# Side-chain substitutions in a nanobody against a plasmid stabilization protein

The starting design was a 124-residue nanobody (VHH) that used its CDR2 and CDR3 loops to sit against the strands of a plasmid stabilization protein from unclassified Opitutaceae. The target sequence may represent one domain of that protein.

Target: MPPGYDFSLSSKAIRSLLGASTRWRRMTMDAIEQLAGNPFAEADLKESSSEGRTYPVVVRENIIITYWVDHGARIVHVMLIEFVKD

Starting nanobody: QVQLQESGGGLVQAGGSLRLSCATSTHISSLHAMAWFRQAPGKEREFVAVLRMELGLTDYANSVKNRFTISRDNAKNTVYLQMNSLKPEDTAVYYCAATKKVSRVHKVEDYDNWGQGTQVTVSS

Predicted starting complex, target first:
């Protein structure tokens, strides 16, 4: 059984989860666990900060997750969780 | 509604540079994203670059990566598009777009505020 990575949540990501419905929170946690379980998978998009750090972005239904993978620590760092509003 | 005004377009030779500006009527920090799109004659409006405000993250169309840079000046409520190594294929009307809604930010449908556009013409 291949080992996955752990994950971390930024303060902003935690606040988004606390404000979400139970359904959205569960879906988001499932998505985060899938990311940590497959840390080499290609993201849907890549975005960059002004300092040049690249942040993979995955979109699952109405959930947008911005993260980066710390291969040295074997952690997926979730920086931002956003819910698309219609 | 957010009012957007582009400036900085013009005629430039291939290999040259231009900087476009998009001034807004609101604090750009209150927006979810601002983006540049372009439309060449007879073609659909296409994504060029986006800035997502929360973390200051950027993304670009493959055709402009490493040549164009989107940036912002919060004090001036302005977003810029620095266009380097311009090619004739970059000739188009460039539109600034903005949204307050959380969205995927890469498609025309994601934006509900648009400028009138500024013409960029790149001669060979």
């Amino acid at each position: 059984m291949p080992p996955g990575y752990d994950f971390s949540l930024s303060s902003k990501a935690i606040r988004s989860l606390l404000g979400a419905s139970t359904r959205w929170r569960r879906m988001t946690m499932d998505a985060i666990e899938q990311l940590a379980g497959n840390p080499f998978a290609e993201a849907d998009l890549k975005e960059s900060s002004s300092e040049g750090r690249t942040y993979p972005v995955v979109v699952r239904e109405n959930i947008i997750i911005t993260y980066w993978v710390d291969h040295g620590a074997r952690i997926v760092h979730v920086m931002l969780i956003e819910f698309v509003k219609d | 509604q957010v009012q957007l005004q582009e400036s900085g377009g013009g005629l430039v030779q291939a290999g040259g540079s231009l900087r476009l500006s998009c001034a807004t009527s609101t604090h750009i920090s209150s927006l979810h994203a601002m983006a540049w799109f372009r439309q060449a004659p007879g073609k659909e409006r296409e994504f060029v670059a986006v800035l997502r405000m929360e973390l200051g993250l950027t993304d670009y169309a493959n055709s402009v990566k490493n040549r164009f840079t989107i940036s912002r000046d919060n004090a001036k409520n302005t977003v810029y598009l620095q266009m380097n190594s311009l090619k004739p294929e970059d000739t188009a009307v460039y539109y600034c777009a903005a949204t307050k809604k959380v969205s995927r930010v890469h498609k025309v449908e994601d934006y509900d505020n648009w400028g009138q556009g500024t013409q960029v013409t790149v001669s060979s």

All structures here were modeled, so every effect on binding is a prediction, not a measurement. Residues are numbered sequentially along each chain, without an antibody numbering scheme.

In CDR2, binder R52 formed salt bridges with target E47 and E82 and a hydrogen bond to target T66. Binder E54 paired with K12 on a target helix and, like binder L55, lay against target L80. Binder L57 rested on target E47, S48, S49 and Y55, while binder T58 hydrogen-bonded to the backbone of target S48.

In CDR3, binder V102 covered target E82, F83 and V84 and made a backbone hydrogen bond with target K85. Binder R104 leaned on target V59 and hydrogen-bonded to the backbone of target E61, and binder H106 lay against target L45.

Each variant was built on and compared with the template, meaning the best design up to that point.

## H32Y + G56D

For the H32Y + G56D variant, predicted affinity rose sharply relative to the starting design. In CDR1, histidine 32 had only grazed target E82, whereas the longer tyrosine lay against it and donated a hydrogen bond. Position 56 in CDR2 merely brushed target S48, S49 and S50, before and after. The contacts pointed to tyrosine, but neither substitution was tested alone. Both entered the template.

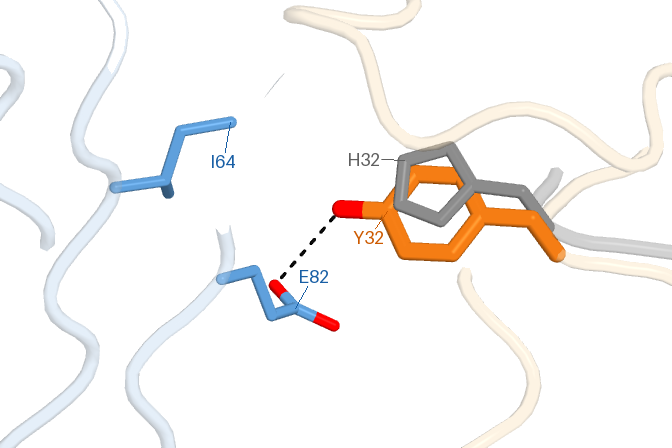
H32Y near target I64 and E82, with the old side chain in gray, the new one in orange and target residues in blue. These views use one predicted model apiece and draw its polar contacts as dashes; the description keeps to bonds found in a majority of the models.

## D56N + S103W

According to the prediction, D56N + S103W bound much worse than the template. Asparagine 56 stayed as peripheral as aspartate. In CDR3, serine 103 had skimmed target I64 and V84; tryptophan settled on V84, and binder H106 regained a contact with target L45 that had faded. These gains did not explain the decline, which could have come from either substitution.

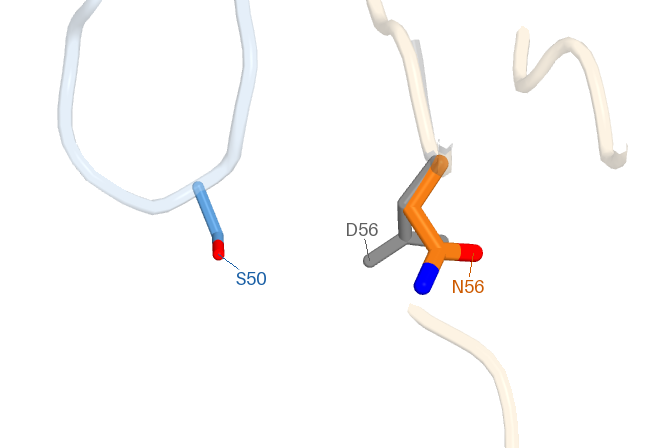
D56N beside target S50.

## H106R

Computational scoring of H106R suggested better binding. In the template, histidine 106 hardly reached target L45 and E47, but arginine formed a salt bridge with E47. Its length and dependable positive charge probably suited this acidic strand residue. H106R was carried forward.

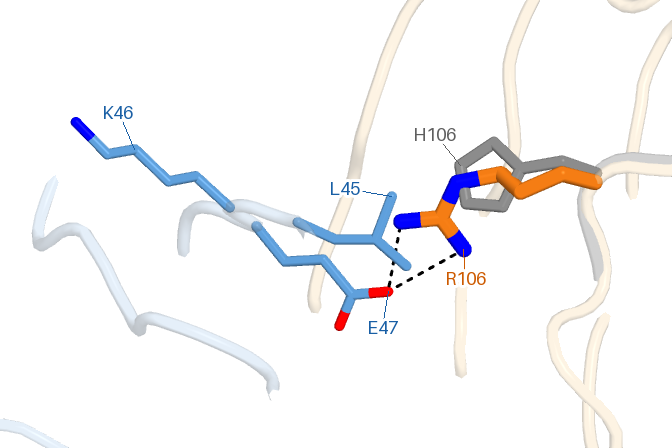
H106R near target L45, K46 and E47.

## S103G

With S103G engineered into the binder, the target was predicted to find it a looser partner. Glycine, like serine, had little contact with target I64 and V84, but the bridge from binder R106 to target E47 disappeared. Glycine's flexibility may have unsettled CDR3. Serine stayed.

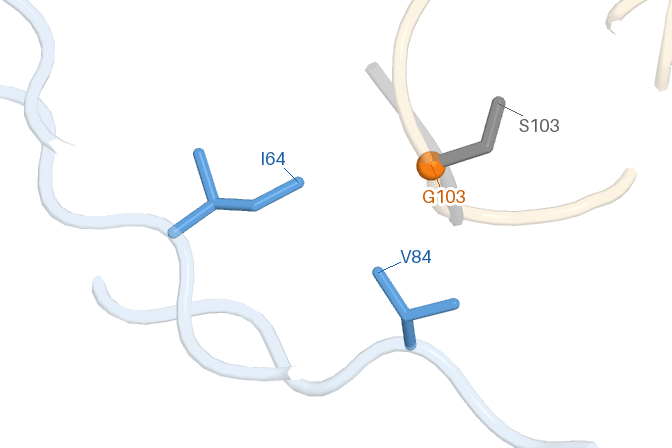
S103G near target I64 and V84.

## L57K

For L57K, predicted affinity fell steeply relative to the template. This CDR2 leucine had nestled against target E47, S49 and Y55, and with lysine the model found no reliable placement for the binder. Despite the nearby glutamate, the site apparently preferred a nonpolar side chain to a charge that is costly to bury.

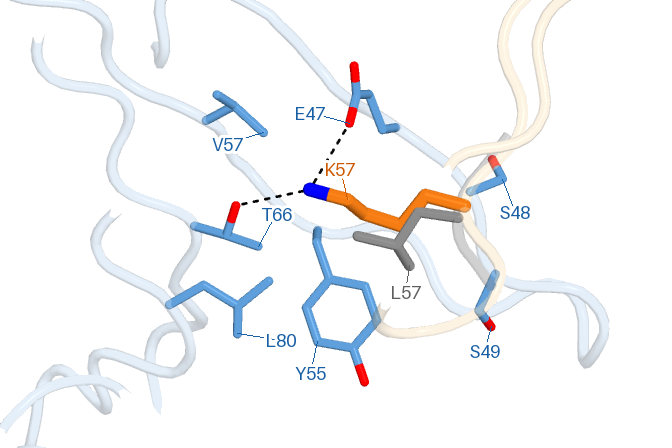
L57K among target E47, S48, S49, Y55, V57, T66 and L80.

## R52Y + R104F

The prediction had R52Y + R104F binding far worse than the template. Binder R52 had linked target E47, E82 and T66, and binder R104 had rested on target V59. The variant's pose was too uncertain for new contacts to be read. Losing the salt bridges at position 52 was a plausible cause, though phenylalanine's share was unknown.

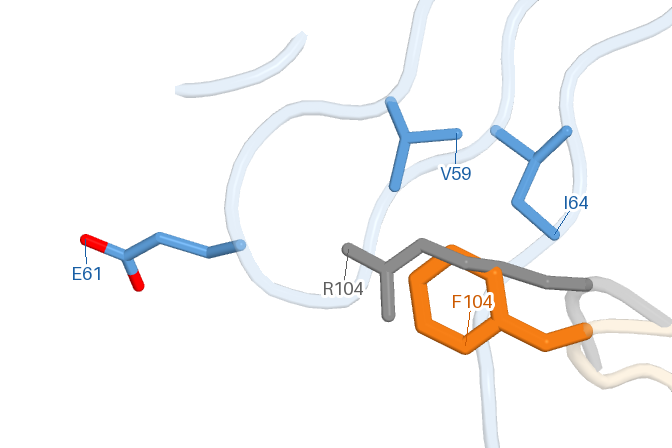
R104F near target V59, E61 and I64, with the variant laid onto the earlier design's pose.

## L57H

Computational scoring of L57H suggested much poorer binding. Histidine kept leucine's contact with target Y55 and reached target V57, but left E47 and S49. Binder L55 also met target Y55, and binder R104 hydrogen-bonded to target N62. However, binder R52 and R106 both lost their bridges to target E47. The polar ring probably fit poorly enough to disturb the surrounding charge network, and leucine was kept.

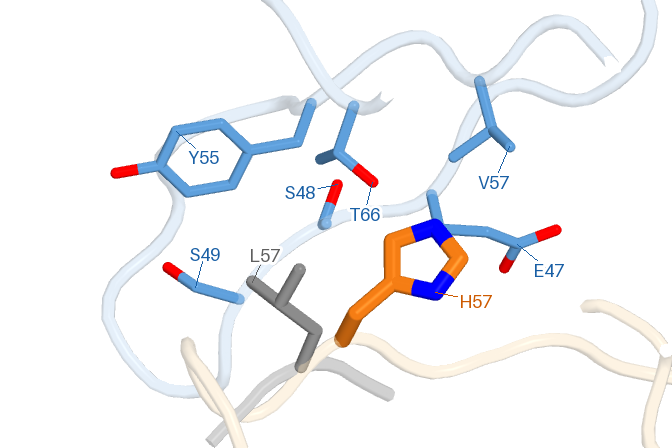
L57H among target E47, S48, S49, Y55, V57 and T66.

## R52N

Carrying R52N, the binder was expected to be a far looser partner, and its position on the target became uncertain. Asparagine is short and neutral, so it presumably could not replace arginine's bridges to target E47 and E82, even if it retained some hydrogen-bonding ability. This single substitution showed how heavily the modeled interface depended on R52.

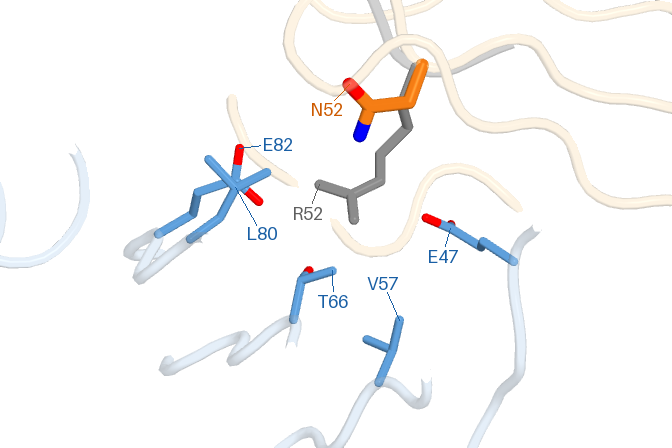
R52N near target E47, V57, T66, L80 and E82, with the variant superimposed on the earlier design's pose.

## R106W

For R106W, predicted affinity fell relative to the template. Tryptophan gave up the salt bridge to target E47 and lay on target L45 instead, while binder R104 picked up target V84. The added nonpolar contact apparently did not repay the loss of a polar link to E47.

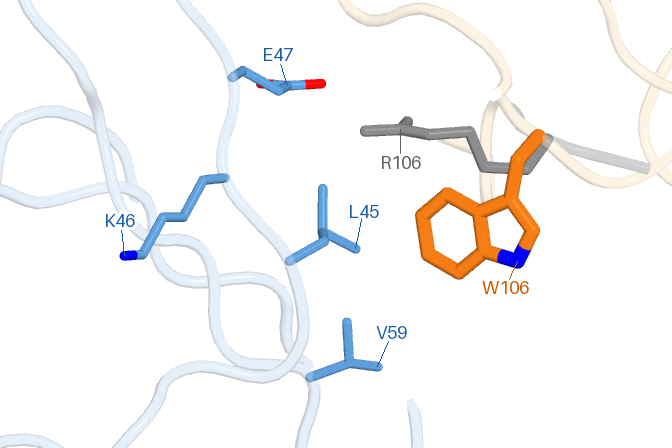
R106W near target L45, K46, E47 and V59.

## Y32K

According to the prediction, Y32K bound much worse than the template. Tyrosine had covered and hydrogen-bonded to target E82, whereas lysine made no lasting target contact despite its complementary charge. Binder R52 lost its hydrogen bond to target T66, and binder R106 its bridge to target E47. Binder D56 gained a hydrogen bond to target S50, but binder D59 came close to the like-charged E47. The rigid ring may have helped hold the whole interface in register.

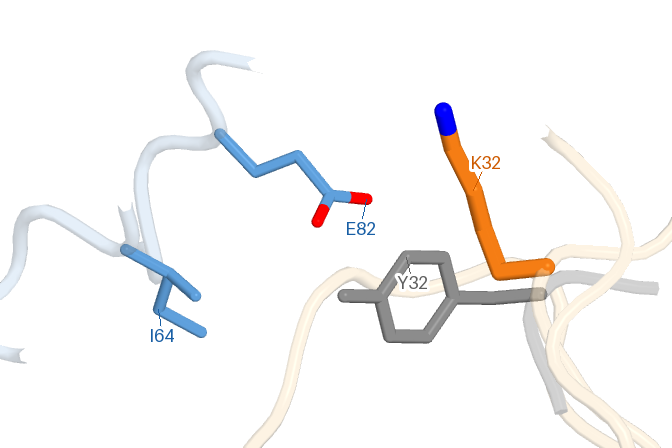
Y32K near target I64 and E82.

## S103D

Computational scoring of S103D suggested far poorer binding, and no trustworthy pose emerged. Serine's light contact with target I64 and V84 had given little warning. A carboxylate may have been unwelcome beside these nonpolar residues, or, as suspected for glycine, the substitution may have altered the loop's shape.

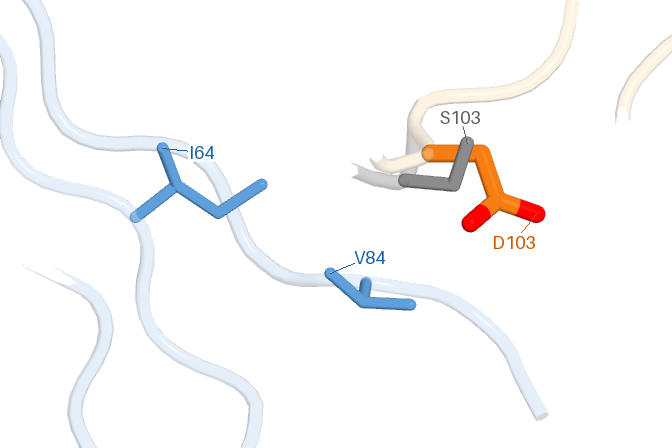
S103D near target I64 and V84.

## V102F + R104Q

With V102F + R104Q built in, the target was predicted to find the binder a much looser partner. Binder V102 had fitted against target E82, F83 and V84, and binder R104 against target V59, but the variant could not be placed with confidence. Phenylalanine may have been too bulky, or glutamine a poor match for V59; their effects could not be separated.

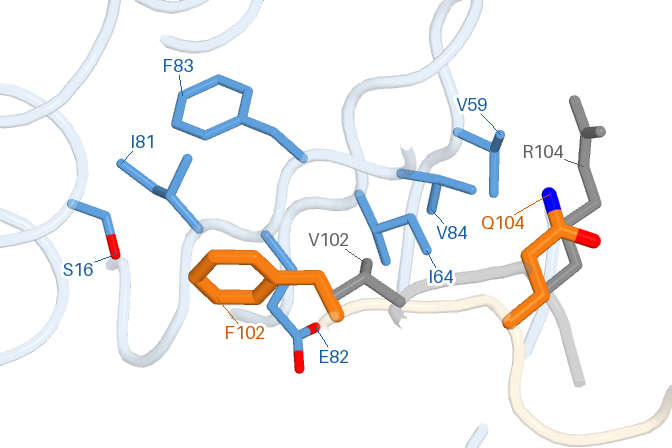
V102F + R104Q near target S16, V59, I64, I81, E82, F83 and V84.

## R106Y

For R106Y, predicted affinity stayed about level with the template. Tyrosine replaced the salt bridge to target E47 with a hydrogen bond and also lay against target L45. Further hydrogen bonds joined binder D56 to target S50, binder R104 to target N62, and the backbones of binder V102 and target K85. Keeping a polar link to E47 may explain why tyrosine held up where tryptophan had not. The template retained arginine.

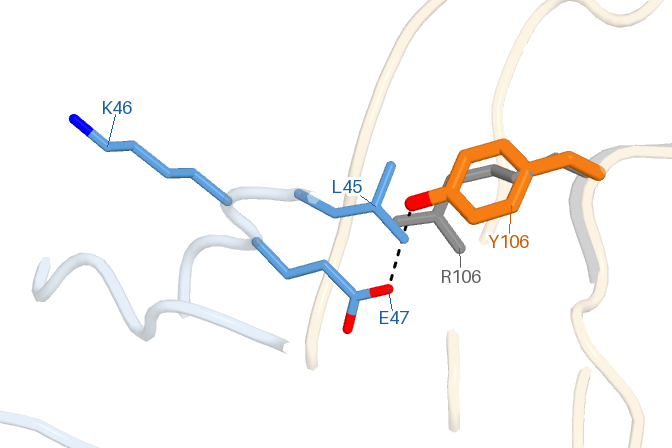
R106Y near target L45, K46 and E47.

## L55Q + T58L

The prediction had L55Q + T58L binding worse than the template. Glutamine 55 still touched target L80. Leucine 58 kept the backbone-to-backbone hydrogen bond with target S48, but traded threonine's side-chain hydrogen bond for simple packing. Binder R106 gained contact with target L45, while binder E54 stopped packing against target K12 and L80. Either substitution could have shifted CDR2, and neither was kept.

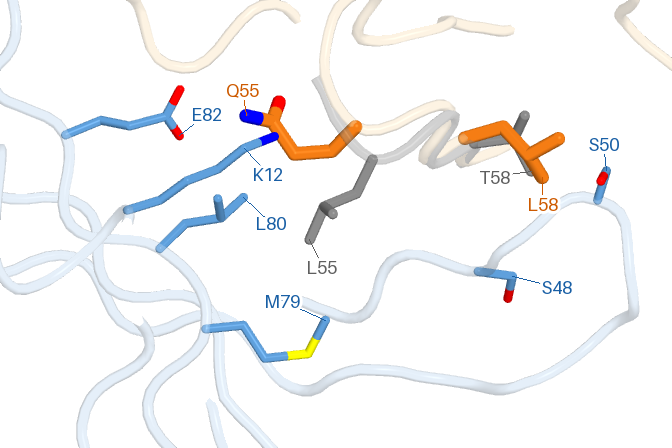
L55Q + T58L near target K12, S48, S50, M79, L80 and E82.

## R52Y + L57K

Computational scoring of R52Y + L57K suggested much poorer binding, with no dependable pose. The pair removed arginine's links to target E47, E82 and T66 along with leucine's fit against target E47, S49 and Y55. L57K alone had already been very damaging, so this revealed little about tyrosine 52, except that it offered no rescue.

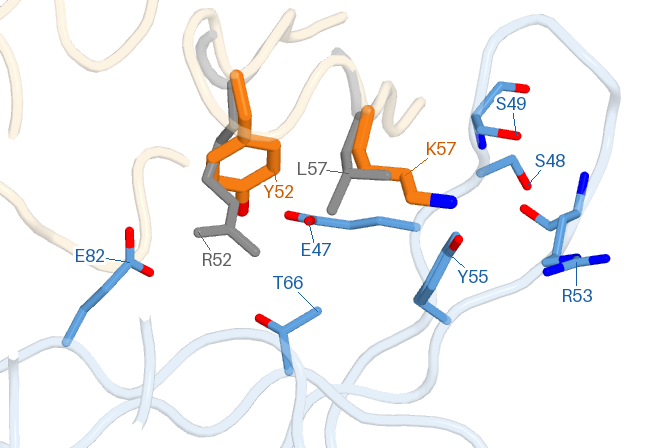
R52Y + L57K near target E47, S48, S49, R53, Y55, T66 and E82, with the variant laid onto the earlier design's pose.

## R104I

With R104I engineered into the binder, the target was predicted to find it a tighter partner. Arginine had leaned on target V59, and isoleucine kept that contact while adding target L45. A compact, branched hydrocarbon probably matched this nonpolar patch better than a long, charged side chain. R104I was carried forward.

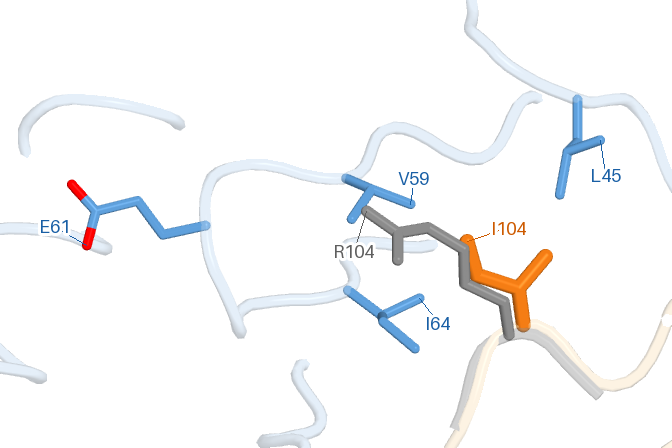
R104I near target L45, V59, E61 and I64.

## The final design and what the target wants

The best design overall carried H32Y + G56D + R104I + H106R. It had a confidently modeled interface and was predicted to bind far better than the starting design.

Final nanobody: QVQLQESGGGLVQAGGSLRLSCATSTHISSLYAMAWFRQAPGKEREFVAVLRMELDLTDYANSVKNRFTISRDNAKNTVYLQMNSLKPEDTAVYYCAATKKVSIVRKVEDYDNWGQGTQVTVSS

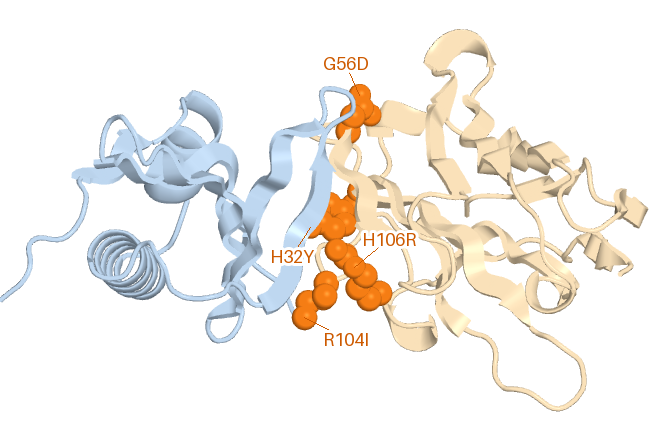
The final complex, with the target in pale blue, the binder in pale orange and side chains that differ from the start as orange spheres.

The predictions favored precise polar partners for the target's E47 and E82. On the binder, this meant arginine at 52 to bridge both, tyrosine at 32 to cover and hydrogen-bond to E82, and a side chain at 106 that engaged E47, either arginine or tyrosine.

Around that network, they favored moderately sized aliphatic residues: leucine at 57 against target Y55 and isoleucine at 104 across target L45 and V59. Binder V102, L55 and T58 also carried contacts, but were changed only in pairs. The same uncertainty applied to the peripheral D56, and binder E54, the partner of target K12, was never varied.

The predictions argued against asparagine at 52, lysine at 32, lysine or histidine at 57, and tryptophan at 106. They also favored leaving serine at 103, however slight its contacts. Positive charge near the target's glutamates was not enough in these models; the side chain also had to fit its site.